Interviewer: The target is the PaaX-like central Cas2-like domain-containing transcriptional repressor from the Parcubacteria group: MLYRIDEIQLKKPTIWDKKWRLIMFDIPHNKKASRDALRAKLRQLDFYPLQKSVFVTPYPCEDEIDFIGSVFGVRSHILILSLPTFSEDGTWQNYFNLKKL

The starting design is a 90-residue minibinder: NLLVDVIFVDADGNVTRDSDDDEEEIDADVEVEVEDGVVTVTVDGRVYTRTYPADSDVRVIVIIFQDANGEQLVIIVVKNGDDKEVAVFQ

Folding the sequences together gives this model.
């Protein structure tokens, strides 16, 4: 199936792999419209905003971010980092309702 | 709540914070120096150092998470071209 930017969704596995995915981007000011579109799409897909240019999700998302970044022409400015869970991440786990899993 | 600061440093050592002026900021002493391929990051006296070839185009991202008790998780990402190194400390 072809990806459509308006229809793209994350897969949400029922078993969490205990990893966080940080989506970080350093998009130059002359691409501000693309940066704003990326942020809006990430919020639409329920990524949790940590800062203007840093978002987090517990779900695998590399293919989806590659596609979104390519659509907005900023893929080279996006970095995905995987983190294990840590003791201070309770707010993130509550937001994503992970304590029931 | 978990507070988050993000700091970008380019190869010339120019520092940019990823926050609005009216956002709550972490009260931490953060220094980042990038010169001749040497990266030094200091967060409240905790020091991270890496050395790259002198002509390297090294960029640094520092992410600091702070909980309500003031305890911090610091992530340092050093990007050199297509390569990256990640350091995490508390």
């Amino acid at each position: 199936m072809l990806y459509r930017i308006d229809e793209i969704q994350l897969k949400k596995p029922t078993i969490w792999d205990k990893k966080w995915r940080l989506i970080m981007f350093d998009i130059p000011h002359n691409k501000k419209a693309s940066r704003d579109a990326l942020r809006a799409k990430l919020r639409q897909l329920d990524f949790y905003p940590l800062q203007k240019s840093v978002f987090v999700t517990p779900y695998p998302c590399e293919d989806e971010i590659d596609f979104i970044g390519s659509v907005f022409g900023v893929r080279s400015h996006i970095l995905i980092l995987s983190l294990p869970t840590f003791s201070e991440d309770g707010t993130w786990q509550n937001y994503f309702n992970l304590k029931k899993l | 709540n978990l507070l988050v600061d993000v700091i970008f440093v380019d190869a010339d050592g120019n520092v940019t914070r990823d926050s609005d002026d009216d956002e709550e900021e972490i009260d931490a002493d953060v220094e980042v120096e990038v010169e001749d391929g040497v990266v030094t990051v200091t967060v409240d006296g905790r020091v991270y150092t890496r050395t790259y070839p002198a002509d390297s185009d090294v960029r640094v991202i520092v992410i600091i998470f702070q909980d309500a008790n003031g305890e911090q998780l610091v992530i340092i990402v050093v990007k050199n071209g297509d390569d990256k190194e990640v350091a995490v400390f508390q």

Where do they meet?

Designer: Mostly on the target's strands and loops. Its Leu22, Met24, Leu50, Val54, Leu79, Leu81 and Trp92 offer hydrophobic surface, while Asp26, Gln51, Lys52 and Ser53 offer polar partners. All structures and binding effects here are computed, not measured.

Interviewer: Each trial modifies the best design so far, the template. The binder's loop residue Ser19 grazes target Gln51 and Lys52. Is Ser19→Asn predicted to bind more strongly or more weakly?

Designer: More strongly, so it becomes the template. Asn19 rests against Gln51, and binder Asp18 gains a hydrogen bond to Lys52's backbone. The longer side chain may settle the loop.

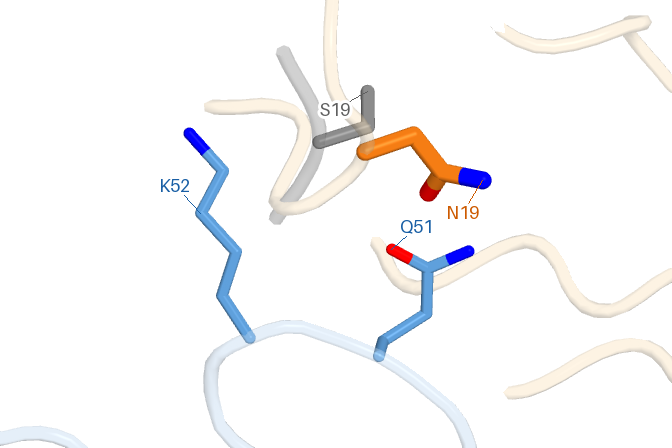
Ser19→Asn near Gln51 and Lys52, with the old side chain gray, the new one orange and target residues blue. In every panel, a dashed line is a polar contact in that particular model; the discussion ignores those that don't recur across predictions.

Interviewer: Binder Phe8, on the first strand, lies against target Asp26 and Ser53. Does Phe8→His help or harm predicted binding?

Designer: It harms, and is dropped. His8 finds no lasting partner, and binder Val6 loses Gln51 and Val54. The smaller ring may support this strand less well here.

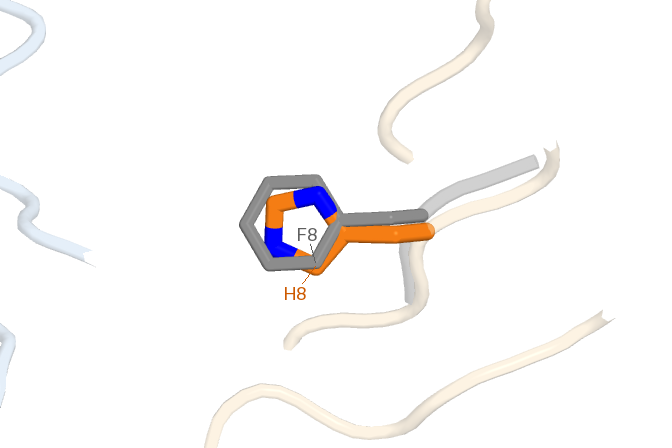
Phe8→His, with the old binder overlaid on the new pose and no target residue close enough to draw.

Interviewer: Binder Val4 touches target Leu50 and Gln51, hydrogen-bonding to the latter through its backbone. Binder Lys79 touches Leu79 and bonds to Ser76's backbone. Is Val4→Ala/Lys79→Ile predicted to be better, worse or the same?

Designer: Far worse. Ala4 keeps Leu50 and the backbone bond but no longer nestles against Gln51, while Ile79 cannot make lysine's bond. Either loss could matter.

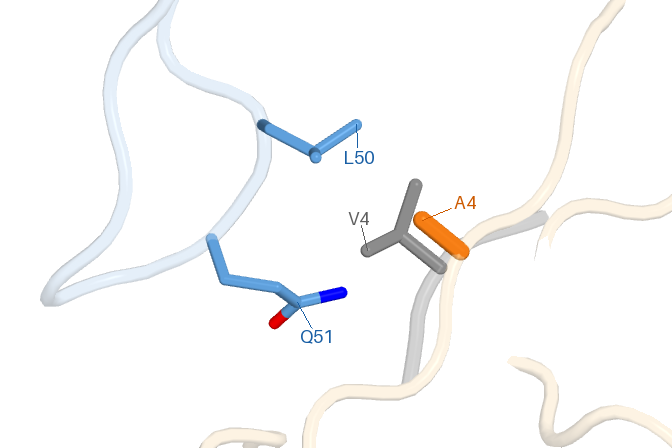
Val4→Ala beside target Leu50 and Gln51.

Interviewer: Binder Ile61, on the sixth strand, only brushes target Leu79. Is Ile61→Met a stronger or weaker binder in the predictions?

Designer: Far stronger, and it is carried forward. Met61 reaches target Met24, and binder Ile63 gains Val54, though some contacts elsewhere lapse. A flexible, unbranched chain probably reaches hydrophobic surface that isoleucine cannot.

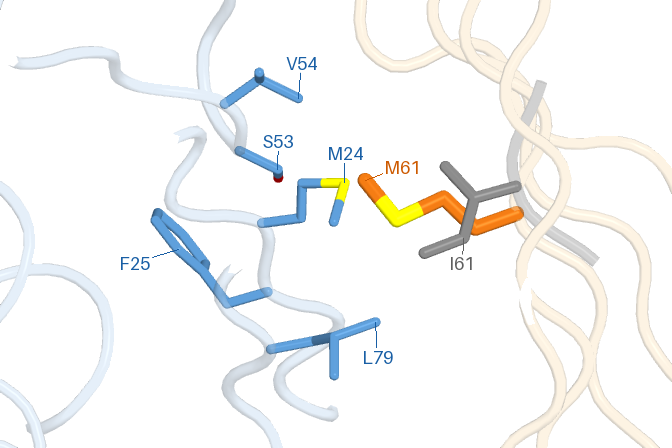
Ile61→Met among target Met24, Phe25, Ser53, Val54 and Leu79.

Interviewer: Binder Val4 still sits against target Leu50 and Gln51. Should we expect Val4→Phe to help or harm?

Designer: To harm greatly. No reliable bound arrangement emerges. The ring is probably too bulky where the binder's backbone approaches Gln51 so closely.

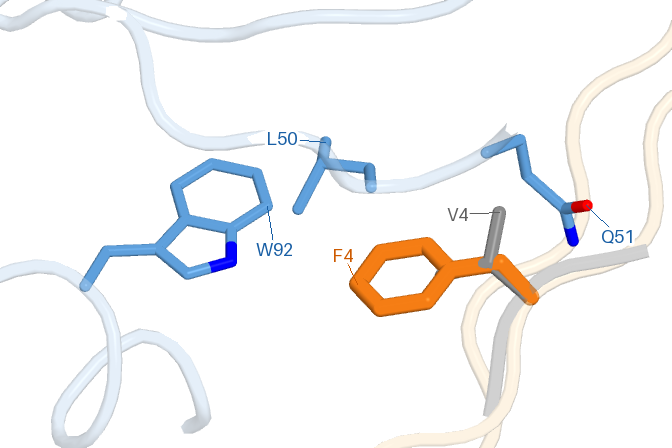
Val4→Phe near target Leu50, Gln51 and Trp92.

Interviewer: Binder Phe8 now touches just target Asp26, and binder Glu71 has no regular partner. How does Phe8→His/Glu71→Arg compare in the predictions?

Designer: Better, and both substitutions join the template. His8 hydrogen-bonds to Asp26 and Ser53, while Arg71 skims Ser87 and Glu88, possibly easing repulsion near that glutamate. Histidine fared worse earlier, so Met61 or Arg71 may change its setting. Neither new substitution can take sole credit.

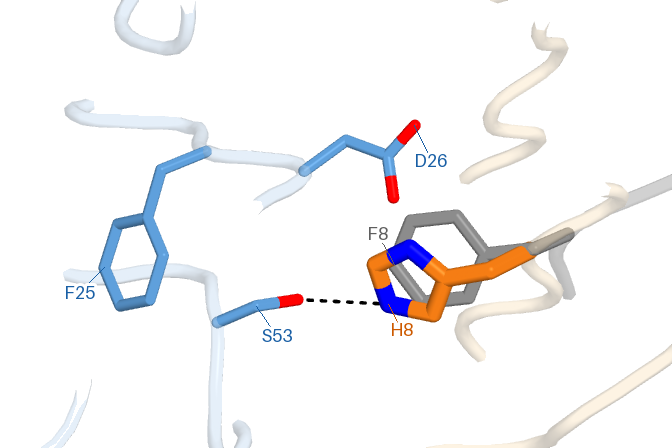
Phe8→His beside target Phe25, Asp26 and Ser53.

Interviewer: Binder Asp18 touches target Gln51 and hydrogen-bonds to Ser53's side chain and the backbone of Lys52 and Ser53. Binder Asn19 now just grazes Gln51. Is Asp18→Tyr/Asn19→Asp predicted stronger or weaker?

Designer: Far weaker. The binder shifts, with Tyr18 lying against Met24, Phe25, Asp26 and Leu79, and Asp19 at the fringe. His8 loses its bond to Asp26. Losing aspartate's hydrogen bonds is a plausible cause, though the substitutions aren't separated.

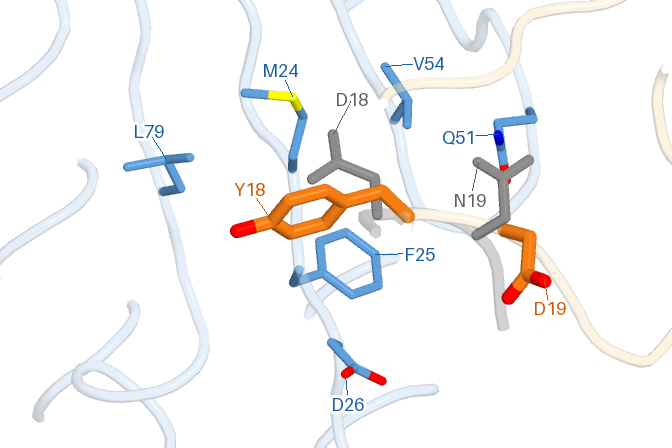
Asp18→Tyr/Asn19→Asp near target Met24, Phe25, Asp26 and Gln51, with the old binder overlaid on the new pose.

Interviewer: Given that light touch of binder Asn19 on target Gln51, does Asn19→Lys help or harm in the model?

Designer: Neither, really, so asparagine stays. Lys19 leans on Gln51, but binder Glu23 loses its hydrogen bond there, perhaps cancelling the gain.

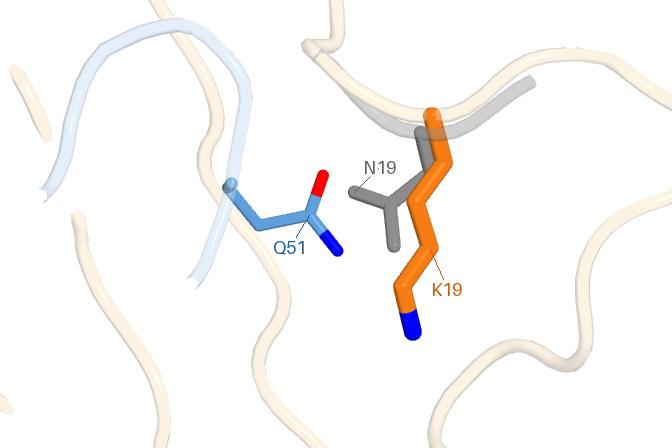
Asn19→Lys beside target Gln51.

Interviewer: Binder Leu2 contacts target Phe86 and Trp92. Binder Arg59 forms a salt bridge with Asp26 and touches Pro28. Is Leu2→Arg/Arg59→Val computed to be better, worse or the same?

Designer: Far worse. The binder docks differently, with Arg2 only brushing Gln51 and Val59 disengaged. A hydrophobic contact and a charge pair vanish together, so either could be responsible.

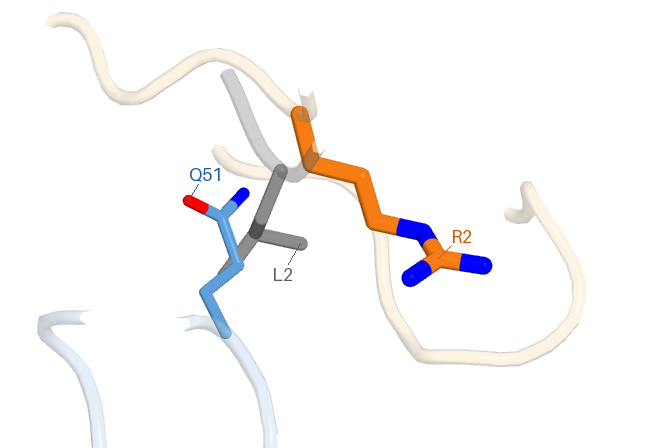
Leu2→Arg near target Gln51, with the old binder overlaid on the new pose.

Interviewer: Binder Lys84, on the eighth strand, hydrogen-bonds to target Ser76's backbone. Is Lys84→Val expected to bind more strongly or more weakly?

Designer: Neither; it is equivalent, and the template stands. Val84 loses touch with the target, but binder Lys79 takes over the bond, which may compensate.

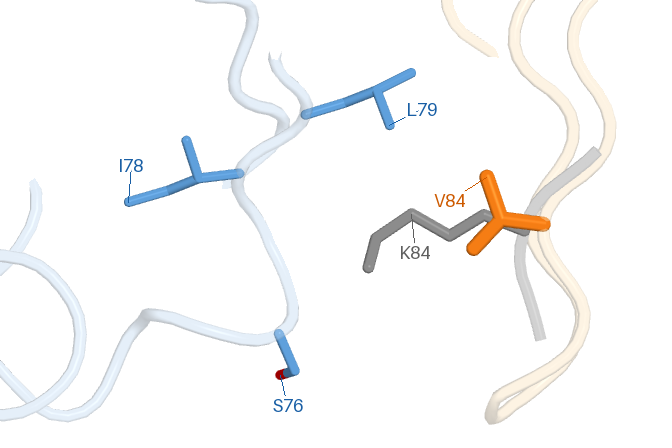
Lys84→Val near target Ser76, Ile78 and Leu79.

Interviewer: Starting from that same bond to target Ser76, does Lys84→Arg help or harm predicted binding?

Designer: It does neither, and lysine stays. Arg84 bonds to the backbone of Ser76 and Ile78 and touches Leu79. With valine also tolerated, this position seems to contribute little.

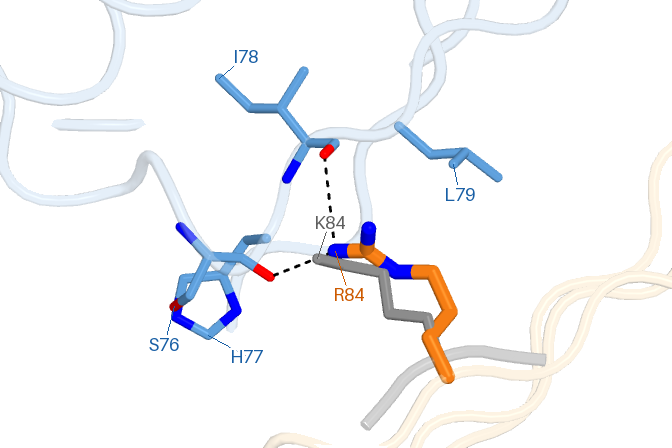
Lys84→Arg beside target Ser76, His77, Ile78 and Leu79.

Interviewer: The binder's loop residue Glu23 hydrogen-bonds to target Gln51. Is the prediction for Glu23→Arg better, worse or the same?

Designer: Worse. Arg23 holds onto nothing, and the binder sits differently. The lost bond or the reversed charge may be why.

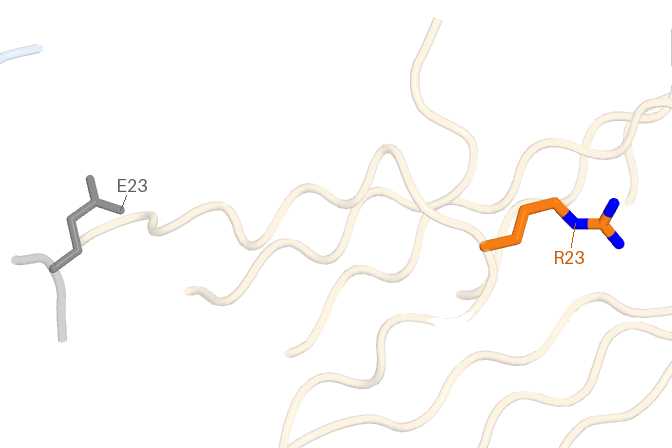
Glu23→Arg, with the old binder overlaid on the new pose and no target residue close enough to draw.

Interviewer: Binder Glu33, on the third strand, makes no persistent target contact. Is Glu33→Arg modelled as stronger or weaker?

Designer: About equal, and it isn't kept. Arg33 also stays clear of the target, which probably explains why its charge matters so little.

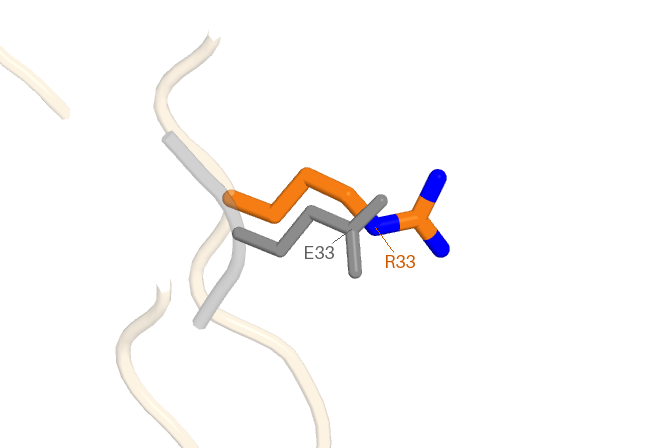
Glu33→Arg, with no target residue close enough to draw.

Interviewer: Binder Met61 now lies against target Met24, Phe25 and Ser53. Would Met61→Leu be expected to help or harm?

Designer: It harms predicted binding greatly. Leu61 only skims Met24 and Leu79. Leucine and isoleucine are both branched and both fall short, suggesting that reach and shape matter beyond hydrophobicity.

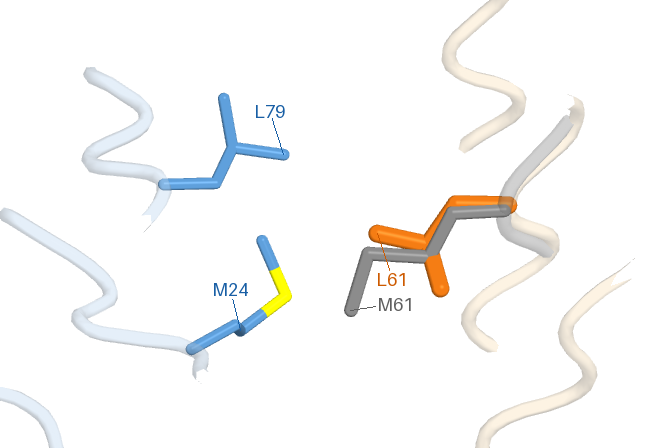
Met61→Leu near target Met24 and Leu79, with the old binder overlaid on the new pose.

Interviewer: Binder Lys79 rests on target Ser76. Does Lys79→Tyr come out better, worse or the same computationally?

Designer: The same, so lysine remains. Tyr79 touches Asp26 and His77 and bonds to His77's backbone, but the binder loses contacts with Val54 and Leu83, possibly offsetting that.

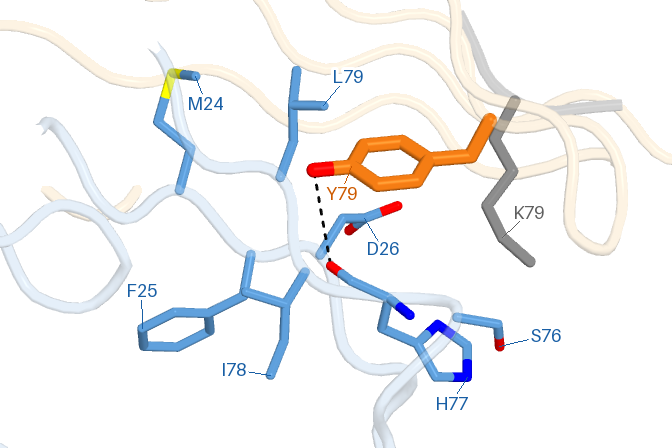
Lys79→Tyr near target Asp26, Ser76 and His77.

Interviewer: Binder Asp18 holds target Lys52 and Ser53 by hydrogen bonds, and binder Val77 touches Leu79. Is Asp18→Trp/Val77→Met predicted stronger or weaker?

Designer: Far weaker. Trp18 lies where Tyr18 did, the binder shifts again, and Met77 only grazes Leu79 and Leu81. The repeated pattern points to the loss of Asp18, though both trials carry another substitution.

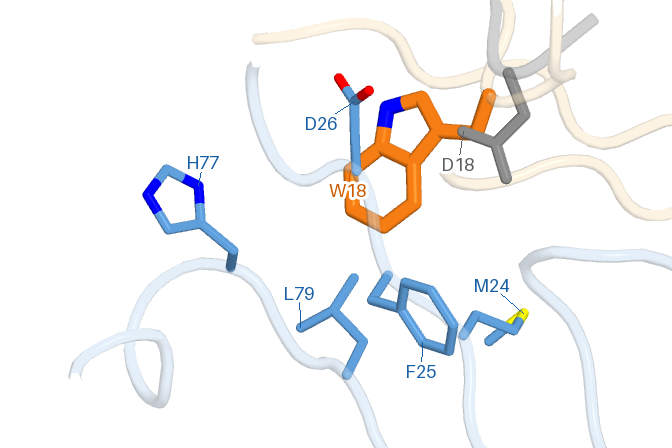
Asp18→Trp near target Met24, Phe25, Asp26 and Leu79, with the old binder overlaid on the new pose.

Interviewer: Which design is best overall?

Designer: The one carrying Phe8→His/Ser19→Asn/Ile61→Met/Glu71→Arg, predicted to bind far better than the start, with a confidently modelled interface: NLLVDVIHVDADGNVTRDNDDDEEEIDADVEVEVEDGVVTVTVDGRVYTRTYPADSDVRVMVIIFQDANGRQLVIIVVKNGDDKEVAVFQ

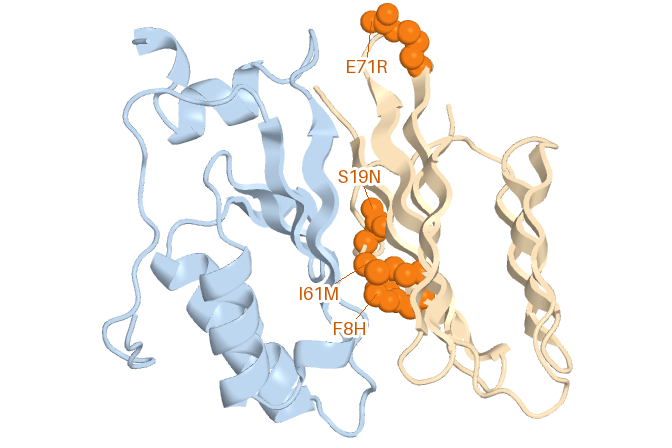
The final complex, with the target pale blue, the binder pale orange and changed side chains as orange spheres.

Interviewer: What does this target want from a binder?

Designer: The predictions favor long, unbranched methionine at binder position 61 against target Met24, and compact valine at 4 beside Leu50 and Gln51. Binder Leu2, Val6, Ile63 and Phe65 cover the surrounding hydrophobic surface.

For polar contacts, they favor keeping binder Asp18 on target Lys52 and Ser53, Glu23 on Gln51, and Arg59 on Asp26, although the evidence for 18 and 59 comes from paired substitutions. His8 suits Asp26 and Ser53 in the design that also has Met61 and Arg71. Position 19 accepts asparagine or lysine, and 33, 79 and 84 show some latitude.

The predictions argue against aromatic rings at 4 and probably 18, branched side chains at 61, and arginine at 23. Added contacts alone don't ensure better predicted binding, especially when the binder moves to make them.